Q: A glutamate on one of the target's helices is surrounded by antibody loops. What are the two molecules?

A: The target is an antibiotic biosynthesis monooxygenase from Pseudomonadota, and the binder is an antibody Fv. All structures and binding outcomes here come from computation, not measurement.

Q: Then these are the starting sequences.

Target: MPTTPTIARIWRGRTRRDIADAYEPYLRAEGIPPLEKTALGVQLLREDRDTETWFTTISYWADMQAMTAFTKGEPTKVHHLDRDAEFLIELPERIEIHRILVDRRGLR

Antibody: VH: DVQLQESGPSLVKPSQTLSLTCSVTGDSKKIFLWSWIRKFPGNRLEYMGYVLFNGKTAYNPSLKSRISITRDTSKNQYYLDLNSVTTEDTATYYCANLKLNYWGQGTLVTVSA VL: DIVLTQSPATLSVTPGNSVSLSCRASQSISTNLHWYQQKSHESPRLLIKYATQSVSGIPSRFSGSGSGTDFTLSINSVETEDFGMYFCQQSYSVPDTFGGGTKLEIK

Folding the sequences together gives this model.
């Protein structure tokens, strides 16, 4: 039986536009692999705005228990990467945790 | 913690190149951007430009092609070269990372015949 | 370049009184405005980041407000150690720019 995700874990961070192209490969290399090991799915999204670039990481989990095993503690706590304090305009304080109500992305 | 220290000549003649060194000590692994800022007589501050850990640079257009910021990661040093100086380039020069609030002590460079 | 205009150029105050320093940007910079203090023979010291955010180690009498083009640094109950130069700096677009400064001096 394929496992259907019921939880989305959403991280958002923003950088100045002039350093966004340096942050993206850093985030790909350091932020994504830990999620790929344990999540049912991972998306990294980028939106360039007038002065800032926003990055969004969405990870998908079977339930809260699976996600809490990954976080090893408080589920909304942000685990910052070593260089996030320099790259990000503001360090995010919380992770968004959403119950997935509809998912039509072609998950198995 | 990170410390920044500027070094170089205090007197440069007009038309010469002003060359300064920023020496970095401490845990610099968290620093990806190194900048130069100068303060003119009369307390006006100017952001001159930066170099990233990957060598990419961005410069204040007011300095055009006169400025070069480079790095030597093996020595933990960052350099400012400002070509064709005039007396209007007399200032206190700082190396800094504004985002993490690291500043060198500043070095006064006078451009005089 | 984005021009930051600080006013007044000089502000004389008796210790214990409160003051406000103004910084106005030539275009909207959202909240990408930072405040620095610089005393004679010292490097600039960050007081407020991103218009309103506190900085560790800075006394709570310093606060910032504003967004867009109009920004204010407030100092409640000025102390003798607060006299010196104050600069605003924008990080909205390259090149970063600084305001012309406000000198805070004893009345």
């Amino acid at each position: 039986m394929p496992t259907t995700p019921t939880i989305a874990r959403i991280w958002r961070g923003r950088t100045r536009r002039d350093i966004a192209d340096a942050y993206e490969p850093y985030l790909r290399a350091e932020g994504i692999p830990p999620l790929e090991k344990t999540a049912l799915g991972v998306q990294l999204l980028r939106e360039d705005r007038d002065t800032e670039t926003w990055f969004t990481t969405i990870s998908y989990w079977a339930d809260m228990q699976a996600m809490t095993a990954f976080t090893k503690g408080e589920p909304t706590k942000v685990h910052h990467l070593d260089r996030d304090a320099e790259f990000l305009i503001e360090l995010p304080e919380r992770i968004e945790i959403h119950r997935i109500l509809v998912d039509r992305r072609g998950l198995r | 913690d990170v410390q920044l220290q500027e070094s170089g000549p205090s007197l440069v003649k007009p038309s010469q190149t002003l060359s300064l060194t920023c020496s970095v000590t401490g845990d610099s692994k968290k620093i990806f951007l190194w900048s130069w800022i100068r303060k003119f007589p009369g307390n006006r501050l100017e952001y001159m430009g930066y170099v990233l850990f990957n060598g990419k640079t961005a410069y204040n257009p007011s300095l055009k092609s006169r400025i070069s910021i480079t790095r030597d990661t093996s020595k933990n040093q960052y350099y400012l070269d400002l070509n064709s100086v005039t007396t209007e380039d007399t200032a206190t020069y700082y190396c800094a990372n504004l985002k993490l609030n690291y500043w060198g002590q500043g070095t006064l460079v006078t451009v005089s015949a | 370049d984005i021009v930051l205009t600080q006013s007044p150029a000089t502000l004389s105050v008796t210790p214990g009184n409160s003051v406000s320093l103004s910084c106005r940007a030539s275009q909207s910079i959202s909240t990408n405005l930072h405040w620095y203090q610089q005393k004679s023979h010292e490097s600039p010291r960050l007081l407020i980041k991103y218009a309103t955010q506190s900085v560790s180690g800075i006394p709570s009498r310093f606060s910032g407000s504003g967004s867009g083009t109009d920004f204010t640094l407030s100092i409640n109950s000025v102390e003798t150690e607060d006299f010196g130069m104050y600069f605003c700096q924008q990080s909205y677009s390259v090149p970063d720019t600084f305001g012309g400064g406000t000198k805070l001096e004893i009345k």

How do they meet?

A: That glutamate, E86, contacts VH F32, VH L33, VH N97, VH K99 and VH L100, while VL reaches R16, D18, T51 and I89. Residues without a VH or VL label are the target's, and numbering is sequential along each chain.

Q: VH Y50 hydrogen-bonds to D18, and VH L100 rests on A85 and E86. Which way do VH Y50V and VH L100V shift predicted affinity?

A: Downward, and no reliable pose emerges. Valine cannot supply tyrosine's hydrogen bond and is shorter than leucine, so either substitution could be responsible.

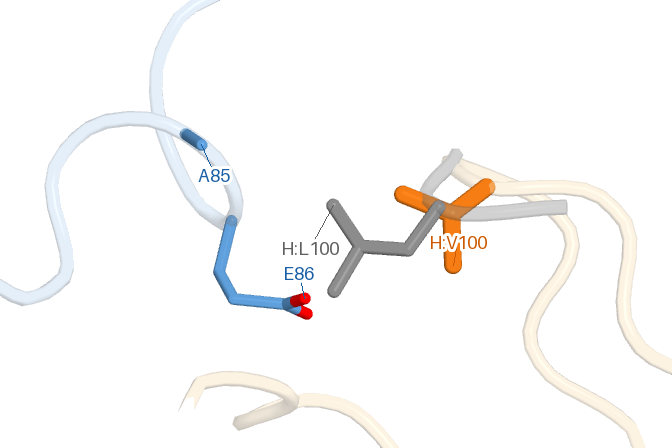
VH L100V beside A85 and E86, with old side chains gray, new ones orange and target residues blue. The close-ups each come from a single predicted structure, whose polar contacts are dashed; a bond that most other predictions lack is treated as absent in the text.

Q: VH K99 hydrogen-bonds to the backbone of A85 and L88 and lies against E86 and I89; VH W34 and VH N101 make no steady contact. What is the expected affinity change for VH W34L, VH K99V and VH N101P?

A: A decrease, with the binding mode uncertain. Valine lacks lysine's amine for those backbone bonds, though the other substitutions could also disturb the loops.

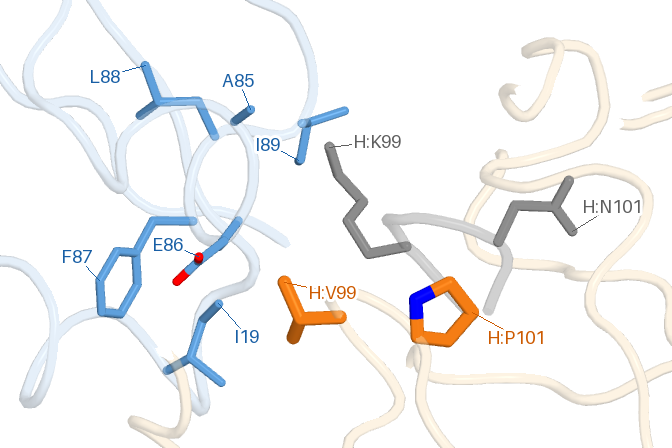
VH K99V and VH N101P near A85, E86, L88 and I89.

Q: VH F32 covers I19, E86 and F87 and forms a backbone hydrogen bond to E86; VH A58 has no steady partner. Would you keep or drop VH F32L and VH A58N, with VH K99L at the lysine that bonds to A85 and L88?

A: Drop them; predicted binding suffers, and the pose is doubtful. Losing both an aromatic ring and the amine probably weakens the hold around E86.

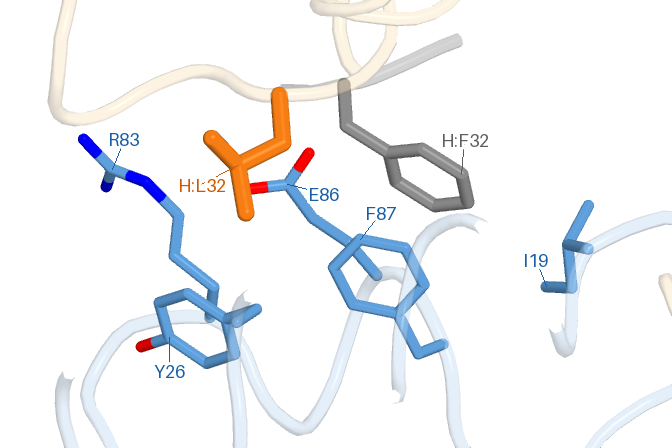
VH F32L near I19, E86 and F87.

Q: VH L33 has a backbone hydrogen bond to E86, VL Y92 leans on T51, and VL D96 forms a salt bridge with R16. Which way do VH L33V, VL Y92W and VL D96N move affinity?

A: It likely drops, with no dependable placement. Neutral asparagine cannot keep the salt bridge, which is one plausible cause among three.

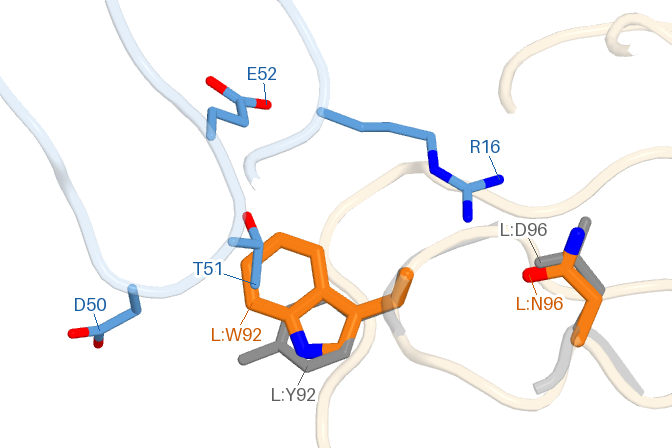
VL Y92W and VL D96N near R16 and T51, overlaid on the earlier pose.

Q: What change is expected from VH K99R and VL Y92R, replacing the lysine at the A85 and L88 backbone and the tyrosine on T51?

A: A decrease, without a trustworthy pose. Arginine preserves lysine's charge, but its broad tip may fit that backbone poorly. The VL substitution could equally be at fault.

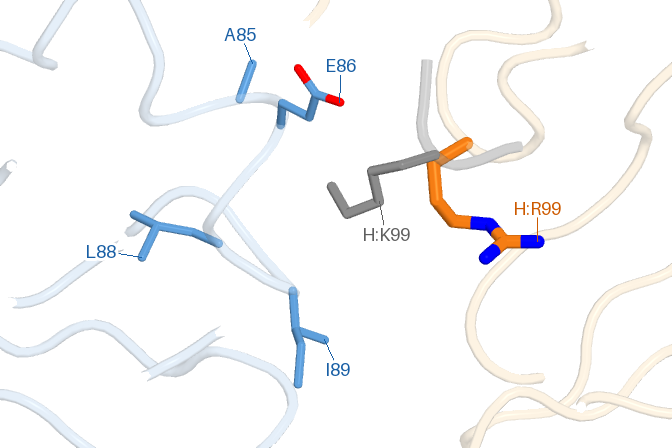
VH K99R near A85, E86, L88 and I89, overlaid on the earlier pose.

Q: VH L52 only grazes A22, as VL N32 does I89. Keep or drop VH L52Y with VL N32Y?

A: Drop it; modelled binding suffers, and the pose is unresolved. Two large rings may crowd the interface, but no contacts confirm this.

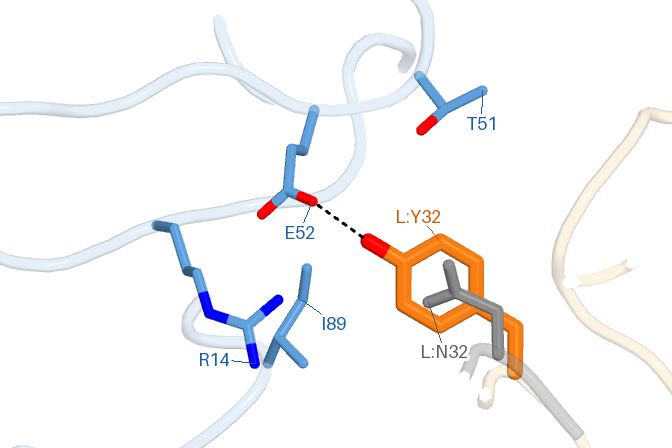
VL N32Y near R14, T51, E52 and I89.

Q: VL T31 has no steady contact, and VL Y50 sits against I89. Predict the direction for VL T31N with VL Y50M.

A: Sharply upward; affinity likely rises, and this becomes the running best. VL M50 lies across both I89 and E90, VL N31 brushes R14 and E90, and VL Q53 gains a hydrogen bond to E90. Flexible methionine may follow this loop better than a rigid ring, though neither substitution is tested alone.

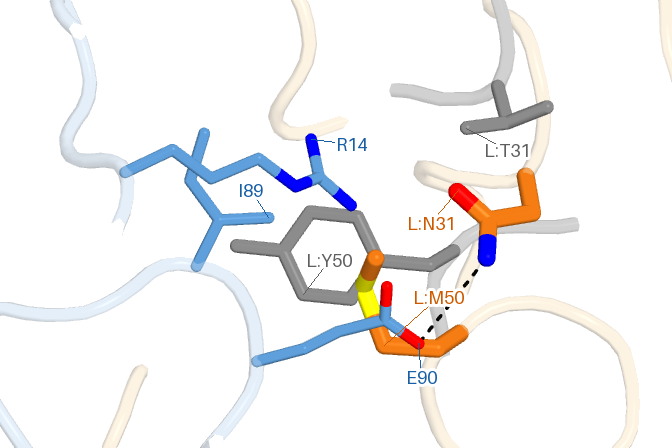
VL Y50M and VL T31N near R14, I89 and E90.

Q: On that new base, what is the expected change for VH L33F and VL Y92H, where leucine's backbone bonds to E86 and tyrosine meets T51?

A: None to speak of, so neither is carried forward. VH F33 packs against E86 and F87 without the backbone bond, VL H92 stays on T51, and VH K56 bonds to the D18 backbone. However, VH K99 leaves I89 and VH L100 leaves A85, so gains and losses may cancel.

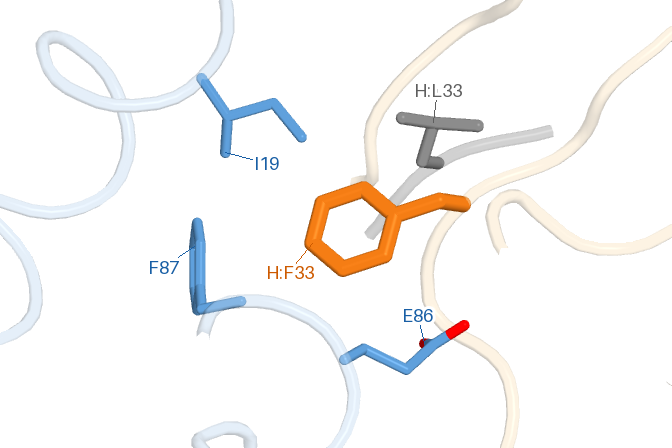
VH L33F near I19, E86 and F87.

Q: VH F32 contacts I19, E86 and F87, and VL Y92 contacts T51. Keep or drop VH F32Y with VL Y92N?

A: Keep it as the running best; predicted binding improves. VH Y32 retains F87 and the backbone bond to E86, trading packing on I19 and E86 for A22 and R83. VL N92 still meets T51, suggesting that no ring is needed there. The credit belongs to the pair.

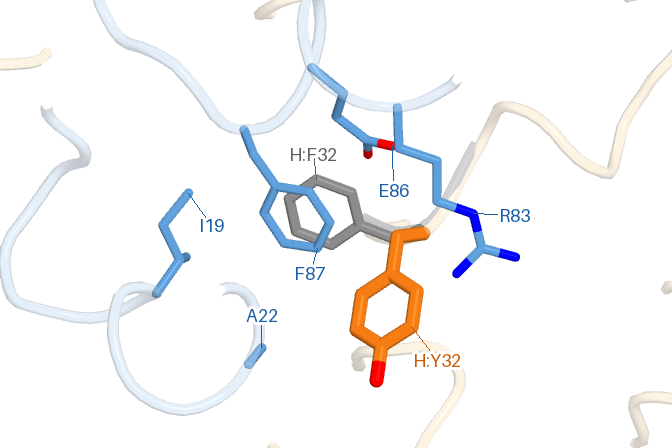
VH F32Y among I19, A22, R83, E86 and F87.

Q: Which way does affinity go with VH Y32D and VH K99Y, replacing that tyrosine on A22, R83 and F87 and the lysine bonded to A85 and L88?

A: Steeply downward in the prediction, with no convincing pose. Aspartate removes the ring and brings negative charge near E86, while tyrosine probably cannot reproduce lysine's bonds.

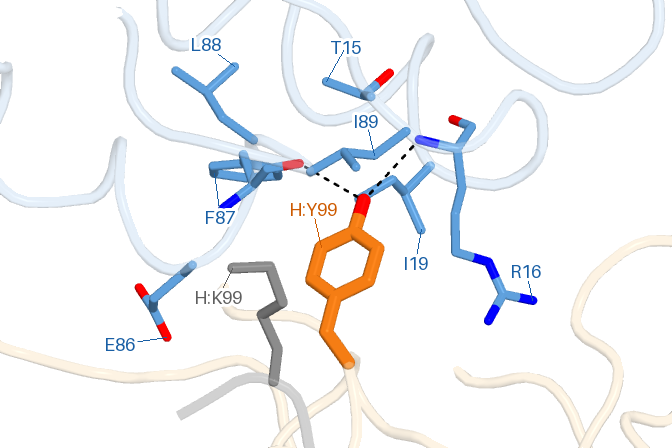
VH K99Y near E86, F87, L88 and I89.

Q: VH I31 hardly reaches E86, and VH Y50 bonds to D18. What is the expected change for VH I31V with VH Y50N?

A: A large decrease. VH V31 remains marginal, while VH N50 has no steady contact. Asparagine is polar but probably too short to reach D18.

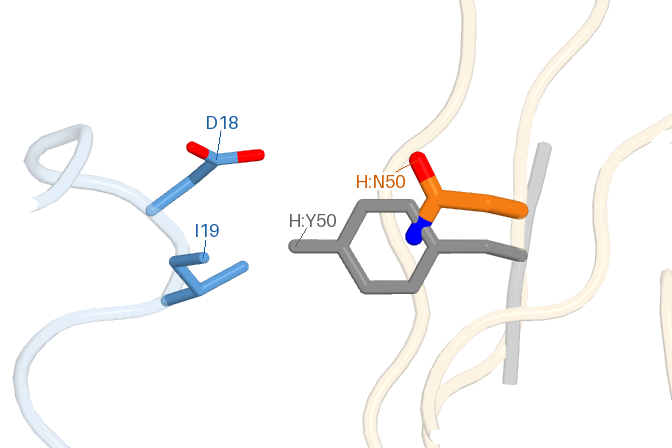
VH Y50N near D18 and I19.

Q: VH L100 rests on A85 and E86, and VL Q53 hydrogen-bonds to E90. Keep or drop VH L100I with VL Q53K?

A: Drop it; computed binding suffers. Yet VH I100 keeps both partners, and VL K53 makes a salt bridge with E90. The contacts do not explain the decline.

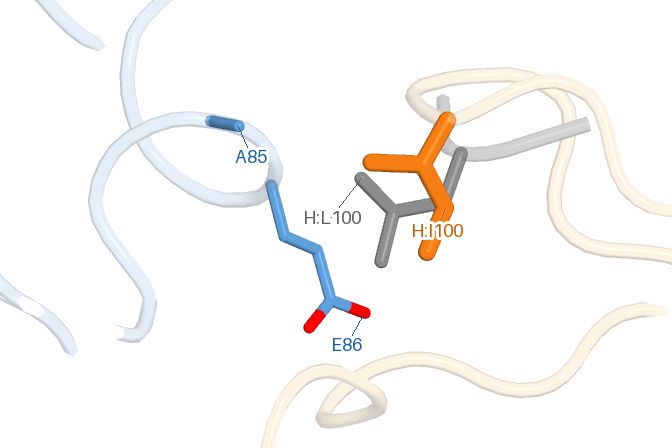
VH L100I beside A85 and E86.

Q: VH Y32 lies against A22, R83 and F87, and VL N92 against T51. Predict the direction for VH Y32F with VL N92R.

A: Downward; affinity likely drops a long way. VL R92 adds a salt bridge with D50 and a hydrogen bond to T51, VH F53 reaches F87, and VH L98 engages I19 and E86. But VH F32 loses A22 and F87, VH K29 its backbone bond to R83, VH K99 its contact with I89, and VH L100 its contact with A85. The rearrangement seems to cost more than the new bonds repay.

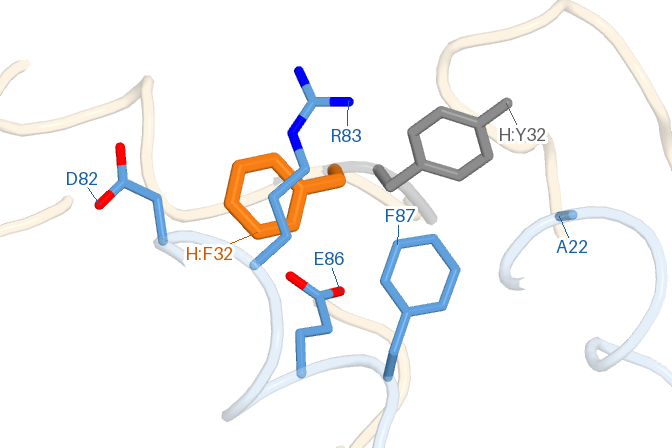
VH Y32F near A22, R83, E86 and F87.

Q: VH I31 skims E86, VH Y50 bonds to D18, and VH L52 skims A22. What change is expected for VH I31L, VH Y50K and VH L52S?

A: A large decrease, with the pose uncertain. Lysine could in principle pair with D18, so the tyrosine's shape may matter, although the other substitutions cloud that inference.

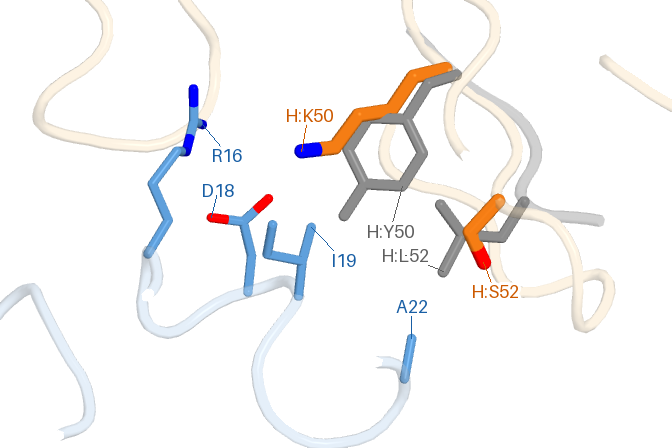
VH Y50K and VH L52S near D18, I19 and A22, overlaid on the earlier pose.

Q: Keep or drop VH L100I with VL D96Y, changing the leucine on A85 and E86 and the aspartate paired with R16?

A: Drop it; predicted binding suffers badly, and no clear pose forms. VH I100 held its contacts in an earlier variant, so suspicion falls mainly on replacing R16's charged partner with a bulky ring.

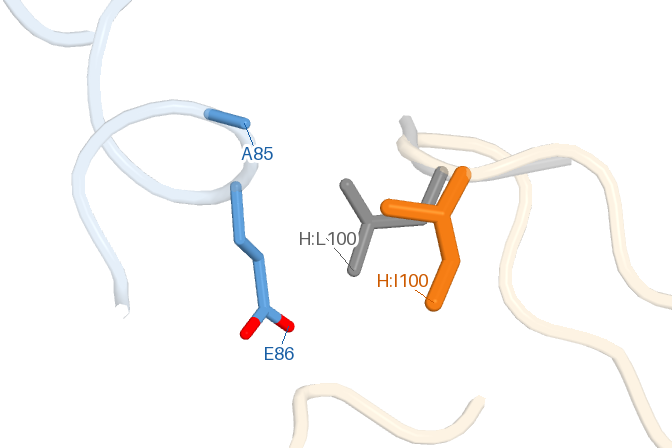
VH L100I beside A85 and E86, overlaid on the earlier pose.

Q: In the running best, VL S91 lightly touches R16, and VL S93 lightly touches R16 and T51. Which way do VL S91E and VL S93E shift affinity?

A: It likely falls sharply, with no reliable pose. R16 already pairs with VL D96, so two more acids may bring repulsion and crowding.

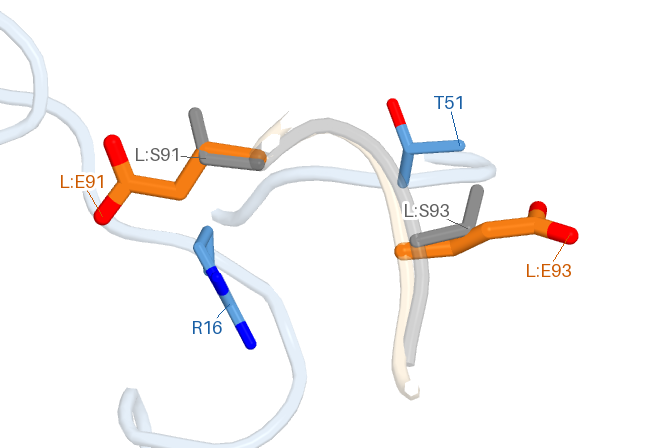
VL S91E and VL S93E near R16 and T51.

Q: What is the expected change for VH I31Y, where isoleucine grazes E86, together with VH Y50N, where tyrosine bonds to D18?

A: A large decrease. VH Y31 only brushes R83 and E86, and VH N50 again finds no steady partner. VH Y32 gains packing on E86, and VH K99 swaps a backbone bond from A85 to I89. The lost D18 bond, common to both VH Y50N variants, is the likeliest cause.

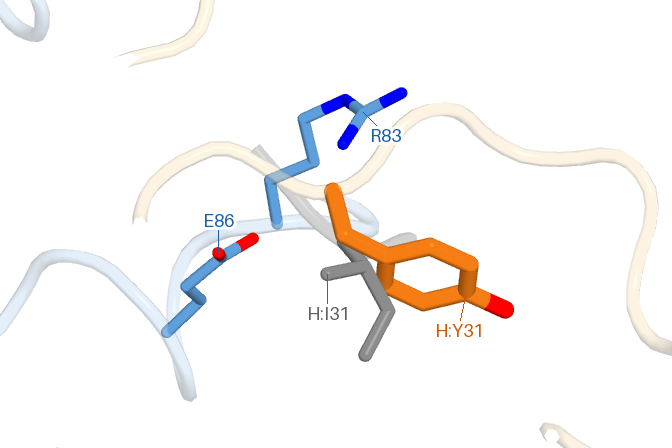
VH I31Y near R83 and E86.

Q: VH I31 grazes E86, VH L33 bonds to it through the backbone, and VH L98 has no steady contact. Keep or drop VH I31K, VH L33F and VH L98F?

A: Keep them as the running best; predicted binding improves. VH K31 lies against D82, VH F33 covers R83, E86 and F87, and VH F98 covers R16, I19 and E86. Both phenylalanines form backbone hydrogen bonds to E86. VH Y32 gives up R83 and its own backbone bond but packs on E86, VH K30 takes over the R83 bond from VH K29, and VH Y50 gains I19. The rings probably enclose the helix more fully, though no substitution is isolated.

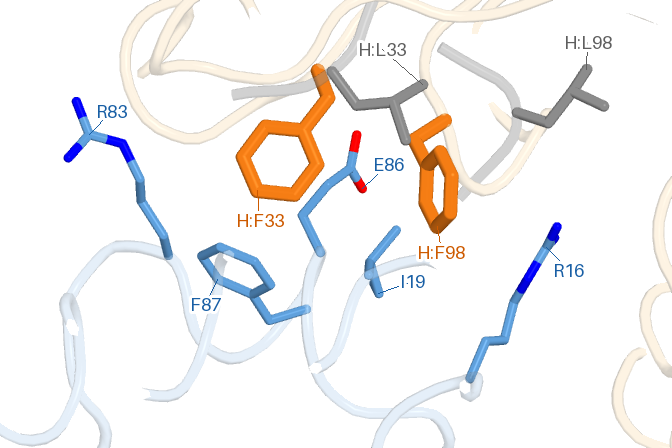
VH L33F and VH L98F among R16, I19, R83, E86 and F87.

Q: Which design is best overall?

A: That one, with a confidently modelled interface and predicted binding far better than the start. It carries VH I31K, VH F32Y, VH L33F, VH L98F, VL T31N, VL Y50M and VL Y92N.

Sequence: VH: DVQLQESGPSLVKPSQTLSLTCSVTGDSKKKYFWSWIRKFPGNRLEYMGYVLFNGKTAYNPSLKSRISITRDTSKNQYYLDLNSVTTEDTATYYCANFKLNYWGQGTLVTVSA VL: DIVLTQSPATLSVTPGNSVSLSCRASQSISNNLHWYQQKSHESPRLLIKMATQSVSGIPSRFSGSGSGTDFTLSINSVETEDFGMYFCQQSNSVPDTFGGGTKLEIK

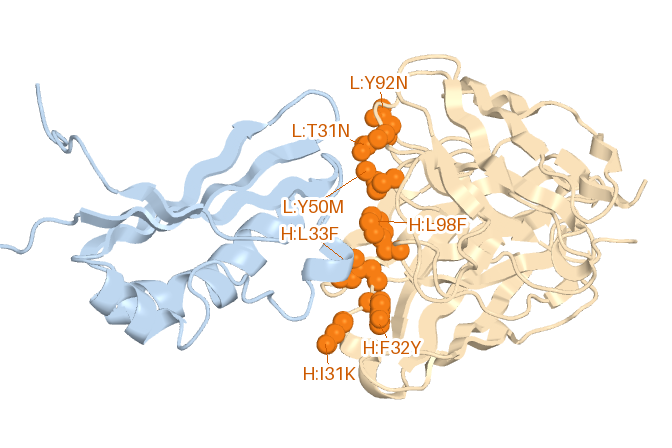
The final complex, target pale blue and binder pale orange, with side chains that differ from the start as orange spheres.

Q: What does this target want from a binder?

A: Since the substitutions come in groups, the lessons for single positions are inferences. The predictions favor aromatic rings at VH Y32, VH F33, VH F53 and VH F98 around E86 and the nearby I19, R83 and F87. Hydrogen bonds to E86 come from VH N97 and the binder's backbone. They also favor lysine at VH K99 for the A85 and L88 backbone, a long hydrogen-bonding ring at VH Y50 for D18, and an acid at VL D96 for R16. Flexible VL M50 and neutral, polar VL Q53 suit I89 and E90, while small VL N92 suffices at T51.

Every variant replacing VH Y50, VH K99 or VL D96 is predicted to bind worse. The predictions also discourage extra acids near R16, aspartate in place of VH Y32, and assuming that a new salt bridge is a gain, since those to D50 and E90 both appear in variants expected to bind more weakly.